User: The target is an aminotransferase class III-fold pyridoxal phosphate-dependent enzyme from an Actinomycetes bacterium.

Target sequence: MANLKLMDANDTVGNAAHLGDVLGQRLAPLESHQGVVEVRRLGTMTGIEVSPVDGLERTGFEICQIMKNNGVLTRPLGDVVVLMPPLAMNDTDLNTVVDVCISAIDQVTG

Starting nanobody, numbered sequentially: QVQLVESGGSLVQPGGSLRLSCAASGRTSSISLIGWFRQAPGKEREFVAAIWWVVGNTNYADSAKGRFTLSRDNTKNTVYLQMNSLKPDDTAVYYCAARRRAIRGSGLEEYDYWGQGTQVTVSS

Predicted structure:
């Protein structure tokens, strides 16, 4: 009983660090992506700055709309897509978030 | 690194339906877009439809709109082209093709990988 309570607290902290590591690895291909200017990450908080697309005033918003249609809710800041996964998110859900995000960027900037 | 295998082509009467399959294998995580193209005898290859690999949005040539539907089975790395209301003009070899994620400096949006094709024949 007591060991499980301590592990629960430590599991949350450890999971946040793990999520940060997974994000770093899974988002690395975006650094060479034609439509991506920069990927900035601090822990699990991630900002993906995308290149402006001719004919779109709100490139980040368009990407986030596609993500929303695929079950991933996030917010744009201009041309920046912001990812802030919950600290308790499992690997499967995180991988889904990243896959949807990359595919939405592919569609809007490709 | 990506292999594509089409299946489902056959002989069918006008007004009939067929479902084509495109099974992808290999490094499928690099795929951004799957397209279907067709080539009729004596004609140039033409675009039919495309589907974005993960988000599933689709785009159709005018000749396909309203009659053809693309879908993807997320569990099998397979894309399906459901063709309804087939006409003799739809007779062609149908090709599945994959385009990989665009890399800075590559320049061109080209389909890098192609299947061998599957014959669709629509005749009375």
């Amino acid at each position: 009983m007591a060991n499980l309570k301590l592990m629960d607290a430590n599991d949350t902290v450890g999971n946040a660090a793990h999520l940060g590591d997974v994000l770093g690895q899974r988002l690395a291909p975006l650094e060479s992506h034609q439509g991506v200017v920069e990927v900035r990450r601090l822990g699990t908080m991630t900002g993906i700055e995308v290149s402006p697309v001719d004919g779109l005033e709100r490139t980040g918003f368009e990407i986030c709309q596609i993500m929303k249609n695929n079950g991933v809710l996030t917010r744009p800041l201009g041309d920046v897509v912001v990812l802030m996964p919950p600290l308790a998110m499992n690997d499967t859900d995180l991988n889904t978030v990243v896959d949807v995000c990359i595919s939405a960027i592919d569609q809007v900037t490709g | 690194q990506v292999q594509l295998v089409e299946s489902g082509g056959s002989l069918v009467q006008p007004g009939g339906s067929l479902r084509l399959s495109c099974a992808a294998s290999g490094r499928t995580s690099s795929i951004s877009l799957i397209g279907w193209f067709r080539q009729a005898p004596g004609k140039e290859r033409e675009f039919v439809a495309a589907i974005w690999w993960v988000v599933g949005n689709t785009n159709y040539a005018d000749s396909a709109k309203g009659r053809f539907t693309l879908s993807r089975d997320n569990t099998k790395n397979t894309v399906y082209l459901q063709m309804n209301s087939l006409k003799p003009d739809d007779t062609a070899v149908y090709y599945c093709a994959a385009r990989r994620r665009a890399i800075r400096g590559s320049g061109l949006e080209e389909y890098d990988y192609w299947g061998q094709g599957t014959q669709v024949t629509v005749s009375s």

Advisor: All structures and changes in binding here are predictions, not measurements.

User: What does Asn57Gly do in the nanobody's CDR2?

Advisor: Asn57 lies against target Gln107 and hydrogen-bonds to it. With glycine, predicted affinity decreases, and the model finds no reliable binding position. Losing the amide that pairs with Gln107 is the likely cost. The starting design remains the current lead.

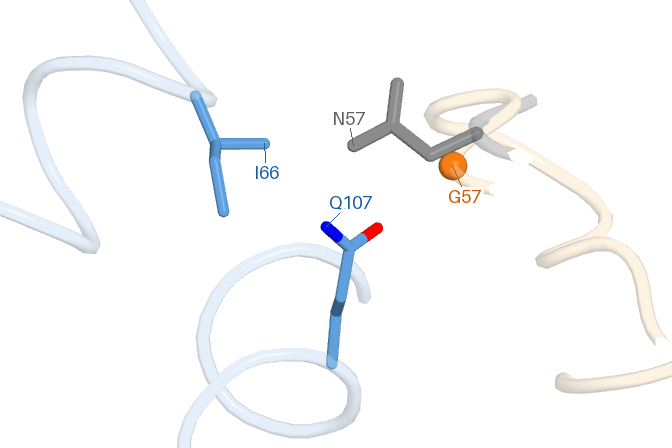
Asn57Gly near target Ile66 and Gln107, with the old side chain gray, the new one orange and target residues blue. The close-ups each come from a single predicted structure, whose polar contacts are dashed; the discussion ignores those that don't recur across predictions.

User: And Trp52Asn, also in CDR2?

Advisor: Trp52 rests on Asp106 and Gln107 of a target helix. Computed binding goes down sharply, and the placement becomes uncertain. A small amide probably cannot cover the surface that the broad indole ring does.

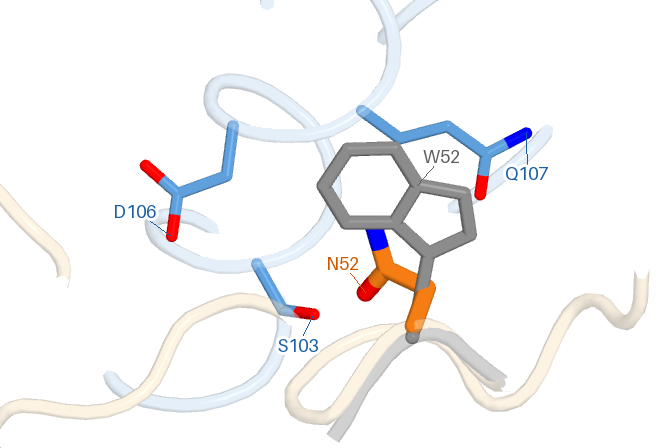
Trp52Asn overlaid on the earlier pose, beside target Ser103, Asp106 and Gln107.

User: What about Ile103Glu in CDR3?

Advisor: Ile103 only grazes target Ser32 and Gln34. Predicted affinity increases, making this design the current lead. Glutamate grazes the same two residues, so the contacts don't explain the gain.

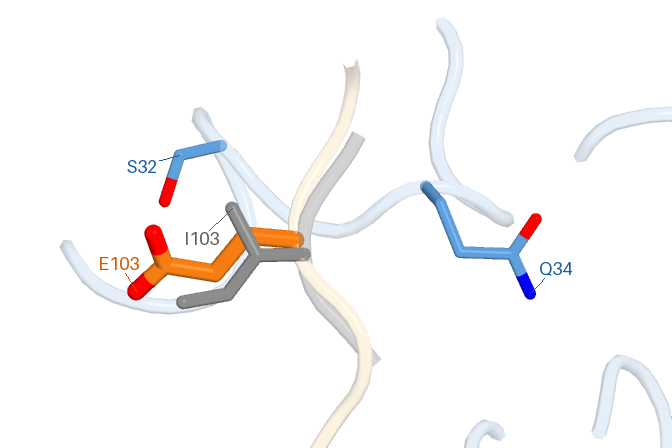
Ile103Glu beside target Ser32 and Gln34.

User: How does Arg101Ser with Glu110Val fare?

Advisor: In CDR3, Arg101 lies against target His33, Ile102 and Asp106, while Glu110 has no steady partner. This design is predicted to bind much more weakly, with no dependable pose. Removing arginine's long side chain may leave this version of the loop unsupported, but neither swap is isolated.

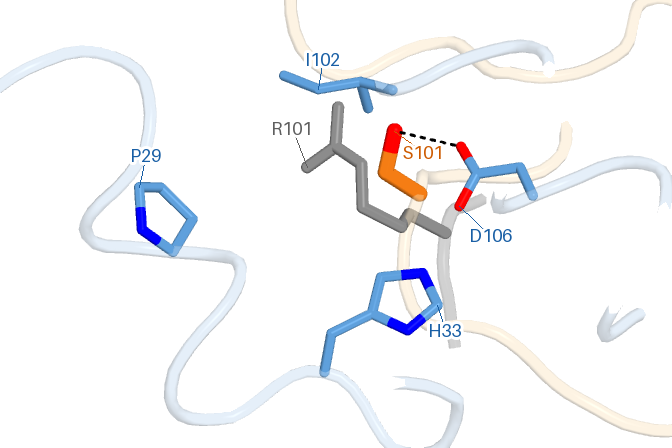
Arg101Ser near target His33, Ile102 and Asp106.

User: Suppose Leu33Glu in CDR1 joins Ala102Gly, Glu110Val and Asp112Gln in CDR3.

Advisor: Of these, only Ala102 steadily touches the target, resting on Gln34 with a backbone-to-backbone hydrogen bond. Predicted affinity is higher, and all four swaps enter the current lead.

Gly102 keeps that bond, and the other three still make no steady contact. The binder's Arg104 gives up bonds to the backbone of target Glu31 and Ser32, gains bonds to Gln34 and the Thr109 backbone, and settles against Gly35. Its Arg101 leaves target His33. Glycine may let the loop reseat, though no single swap can take the credit.

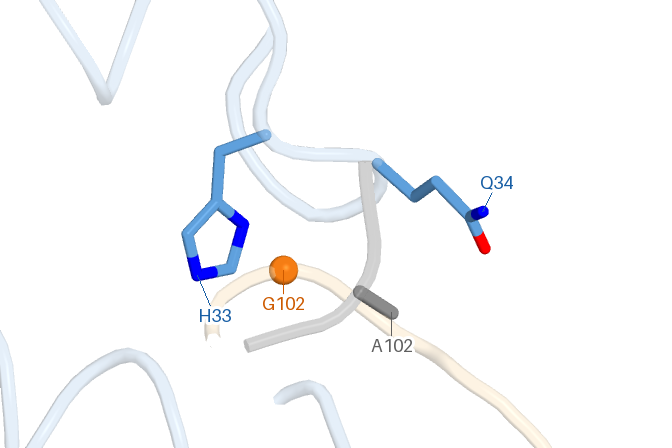
Ala102Gly beside target His33 and Gln34.

User: What happens with Arg99Lys and Gly105Ser?

Advisor: Both sit in CDR3, where Arg99 brushes target Gly110 and Gly105 bonds to it backbone to backbone. Computed binding drops steeply, leaving no clear pose. Serine could disfavor a bend that glycine allows, although the lysine may contribute.

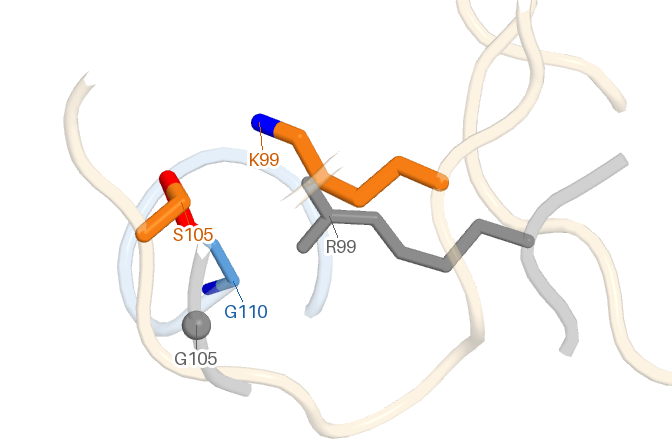
Gly105Ser and Arg99Lys near target Gly110.

User: And Val55Ser with Arg101Trp?

Advisor: Val55 in CDR2 nestles against target Ile66, Asn70, Ser103 and Ala104, and its backbone bonds to Ser103. Arg101 touches target Ile102 and forms a salt bridge with Asp106. By the model, this design is far less likely to bind, and its position is unresolved. Serine probably covers the partly nonpolar patch poorly, while tryptophan brings bulk and no charge to pair with Asp106.

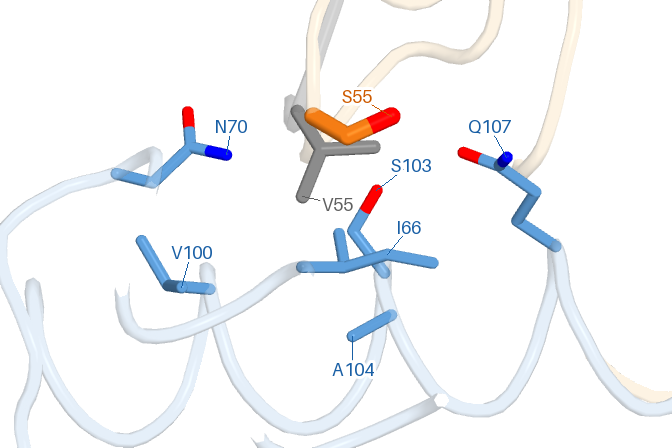
Val55Ser overlaid on the earlier pose, near target Ile66, Asn70, Ser103 and Ala104.

User: What if Trp52Asn comes with Gly105Gln?

Advisor: Trp52 covers target Asp106 and Gln107, and Gly105 holds the backbone of target Gly110. Predicted affinity is much lower, with no trustworthy placement. Trp52Asn already does comparable damage alone, so this says little about the glutamine.

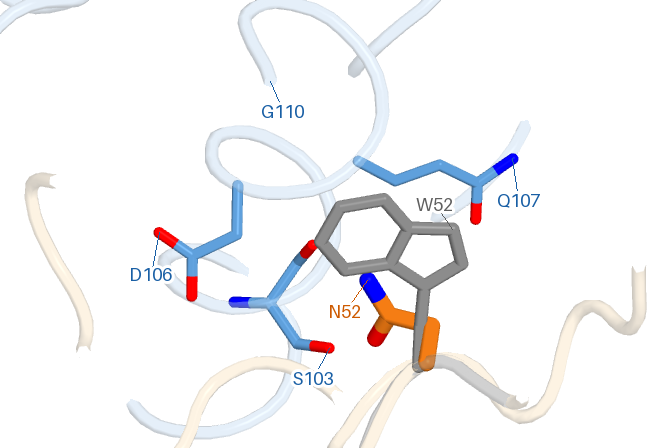
Trp52Asn overlaid on the earlier pose, with target Asp106, Gln107 and Gly110.

User: How about Trp52Phe, Val55Thr, Asn57Ser and Arg101Phe together?

Advisor: The original residues all meet the target helices: Trp52 at Asp106 and Gln107, Val55 around Ile66 and Ser103, Asn57 at Gln107, and Arg101 at Ile102 and Asp106. Computed binding falls a long way, and no convincing pose emerges. The first three swaps look conservative, but a smaller ring, an added hydroxyl and a shorter polar group may add up, alongside the lost charge.

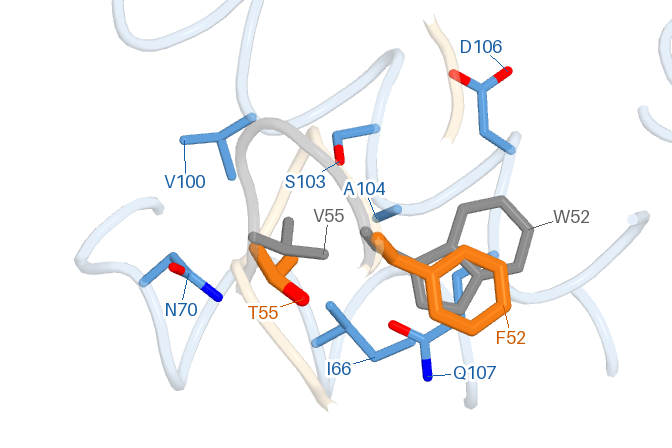
Val55Thr and Trp52Phe overlaid on the earlier pose, near target Ile66, Ser103, Asp106 and Gln107.

User: What comes of Trp52Lys, Val54Ala, Asn57Asp and Gly102Arg?

Advisor: Trp52 and Asn57 share target Gln107, with Trp52 also on Asp106. Val54 in CDR2 sits on target Asp99, Val100 and Ser103, and Gly102 bonds to target Gln34. Predicted affinity decreases greatly, and the model cannot place the binder reliably. Thinner helix coverage and crowding in CDR3 are both plausible causes.

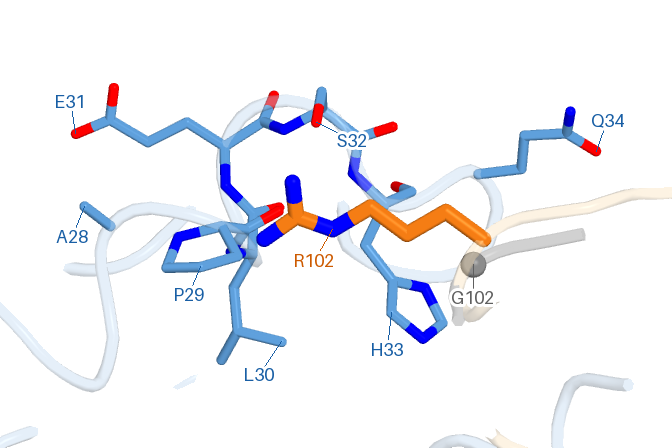
Gly102Arg overlaid on the earlier pose, beside the target stretch from Ala28 to Gln34.

User: And Val54Ala with Gly102Pro?

Advisor: Val54 covers target Asp99, Val100 and Ser103, while Gly102 pairs with the backbone of target Gln34. The design is predicted to bind far more weakly, without a settled pose. Alanine offers less nonpolar surface, and proline stiffens the loop and lacks a backbone NH. Either could be responsible.

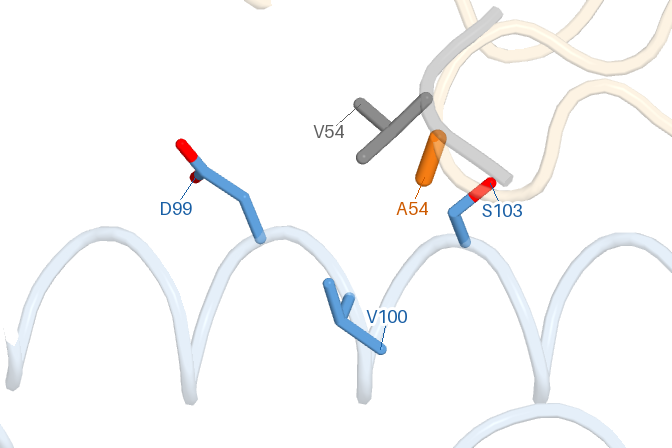
Val54Ala overlaid on the earlier pose, near target Asp99, Val100 and Ser103.

User: What do Glu103Arg and Arg104Lys do in CDR3?

Advisor: Glu103 skims target Gln34 and Gly110. Arg104 lies along target Gln34, Gly35 and Thr109, bonding to Gln34 and the Thr109 backbone. Computed binding goes down substantially.

Arg103 also just skims the surface, and Lys104 keeps only Gln34. The binder's Gly105 loses its bond to target Gly110, though Gly102 gains one to target Asp106. Lysine probably cannot match arginine's reach and flat hydrogen-bonding group, but the charge reversal at 103 may matter too.

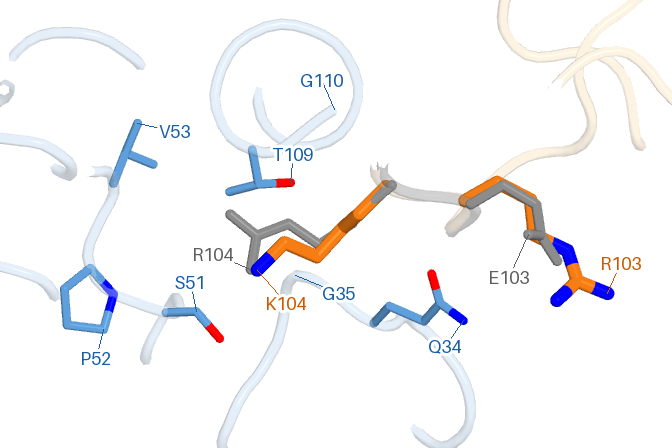
Arg104Lys and Glu103Arg near target Gln34, Gly35, Thr109 and Gly110.

User: What about Gly102Ile alone?

Advisor: Gly102 meets target Gln34 through its backbone. With isoleucine, predicted affinity is far lower and the pose is doubtful. Alanine fits here in earlier designs, so there is probably room for only a very small residue.

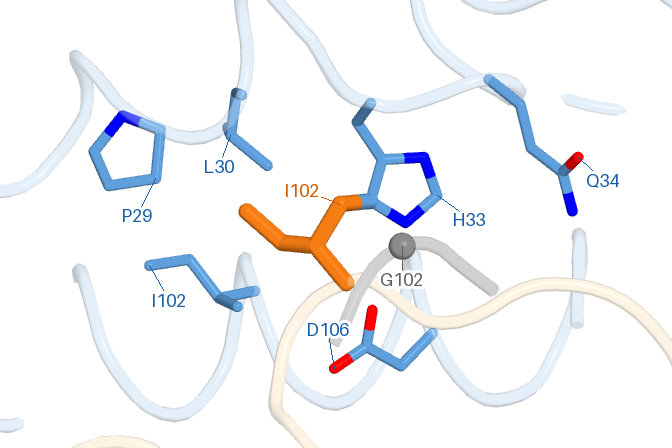
Gly102Ile near target Leu30, His33, Gln34 and Asp106.

User: And Gly105Asn?

Advisor: Gly105 makes the backbone bond to target Gly110. The model rates this design much less likely to bind and gives it no firm position. Even asparagine, which often substitutes for glycine in turns, seems not to fit the local shape.

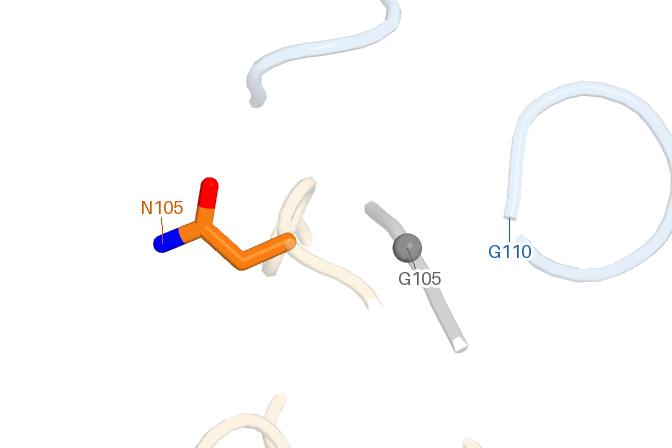
Gly105Asn overlaid on the earlier pose, beside target Gly110.

User: How does Arg101Ser with Glu103Val turn out?

Advisor: Arg101 touches target Ile102 and salt-bridges to Asp106, while Glu103 is at the fringe of target Gln34 and Gly110. Computed binding goes up, and this becomes the current lead.

Ser101 hydrogen-bonds to target Asp106, and Val103 stays peripheral. The binder's Gly102 adds backbone bonds to target His33 and Asp106, while Arg104 leaves target Gly35. Serine may let the loop approach more closely. Its earlier design has Ala102 among other differences, so its effect probably depends on its neighbors, and Val103 may share the credit.

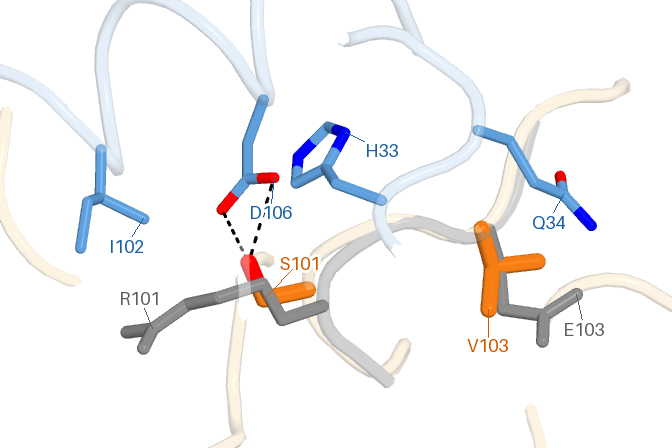
Arg101Ser and Glu103Val near target His33, Gln34, Ile102 and Asp106.

User: What happens with Val54Leu and Val55Asn?

Advisor: Val54 rests on target Asp99, Val100 and Ser103, and Val55 on Ile66, Asn70 and Ser103. Predicted affinity decreases markedly.

The binder shifts, with Leu54 taking over Val55's patch and Asn55 moving onto target Ile66 and Gln107. Its Asn57 loses target Gln107, and its Ser32 loses target Asp106. In CDR1, Arg27 and Ser29 reach target Asp99, but Arg27 also nears the like-charged target Arg26. The two compact valines apparently keep CDR2 aligned on the helices.

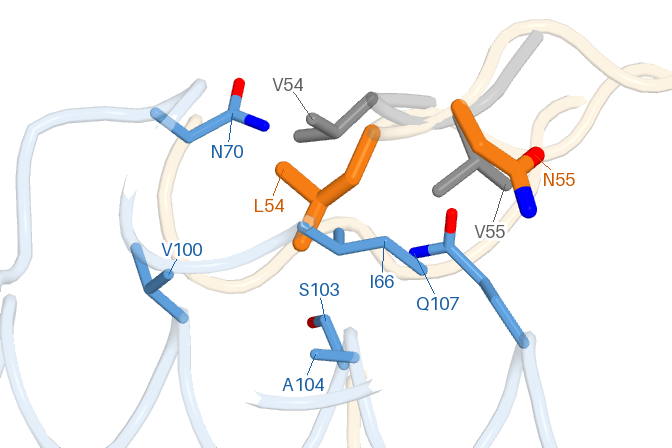
Val54Leu and Val55Asn near target Ile66, Asn70, Ser103 and Gln107, with the old binder overlaid on the new pose.

User: And Gly105Arg?

Advisor: Gly105 pairs with the backbone of target Gly110. This design is predicted to bind much more weakly. Arg105 makes no steady target contact, suggesting again that the backbone bond depends on glycine's flexibility or small size.

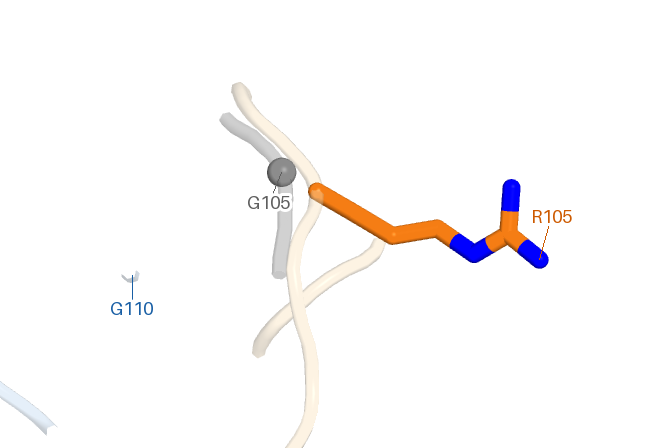
Gly105Arg near target Gly110.

User: Which design is best overall?

Advisor: It is the one carrying Leu33Glu, Arg101Ser, Ala102Gly, Ile103Val, Glu110Val and Asp112Gln. Its predicted affinity is far higher than at the start, and its modelled interface is moderately confident.

Final sequence: QVQLVESGGSLVQPGGSLRLSCAASGRTSSISEIGWFRQAPGKEREFVAAIWWVVGNTNYADSAKGRFTLSRDNTKNTVYLQMNSLKPDDTAVYYCAARRSGVRGSGLEVYQYWGQGTQVTVSS

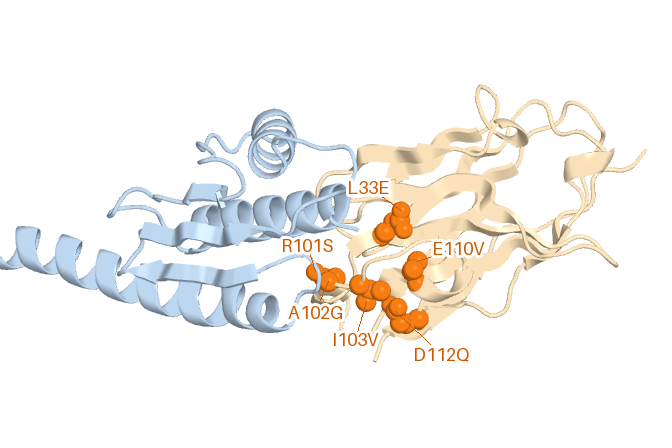
The final complex, with the target pale blue, the binder pale orange and side chains that differ from the start as orange spheres.

User: What does this target want from a binder?

Advisor: On the target helices, the predictions favor a broad aromatic Trp52 over Asp106 and Gln107, and an Asn57 amide bonding to Gln107. They also favor compact, nonpolar valines at 54 and 55 against the target's Val100, Ser103 and Ile66, though these are only changed in combinations.

At the target's loops, they favor close backbone contact from binder Gly102 to Gln34 and from Gly105 to Gly110, with Arg104 spanning Gln34 and Thr109. Binder position 101 needs a polar partner for target Asp106, either arginine or, in a suitable loop, serine. Position 103 is peripheral and accepts isoleucine, glutamate or valine.

The predictions argue against bulk at 102, replacing Gly105, and shrinking Trp52 or Asn57. Less directly, they also discourage aromatics at 101, lysine at 104 and polar residues at 55.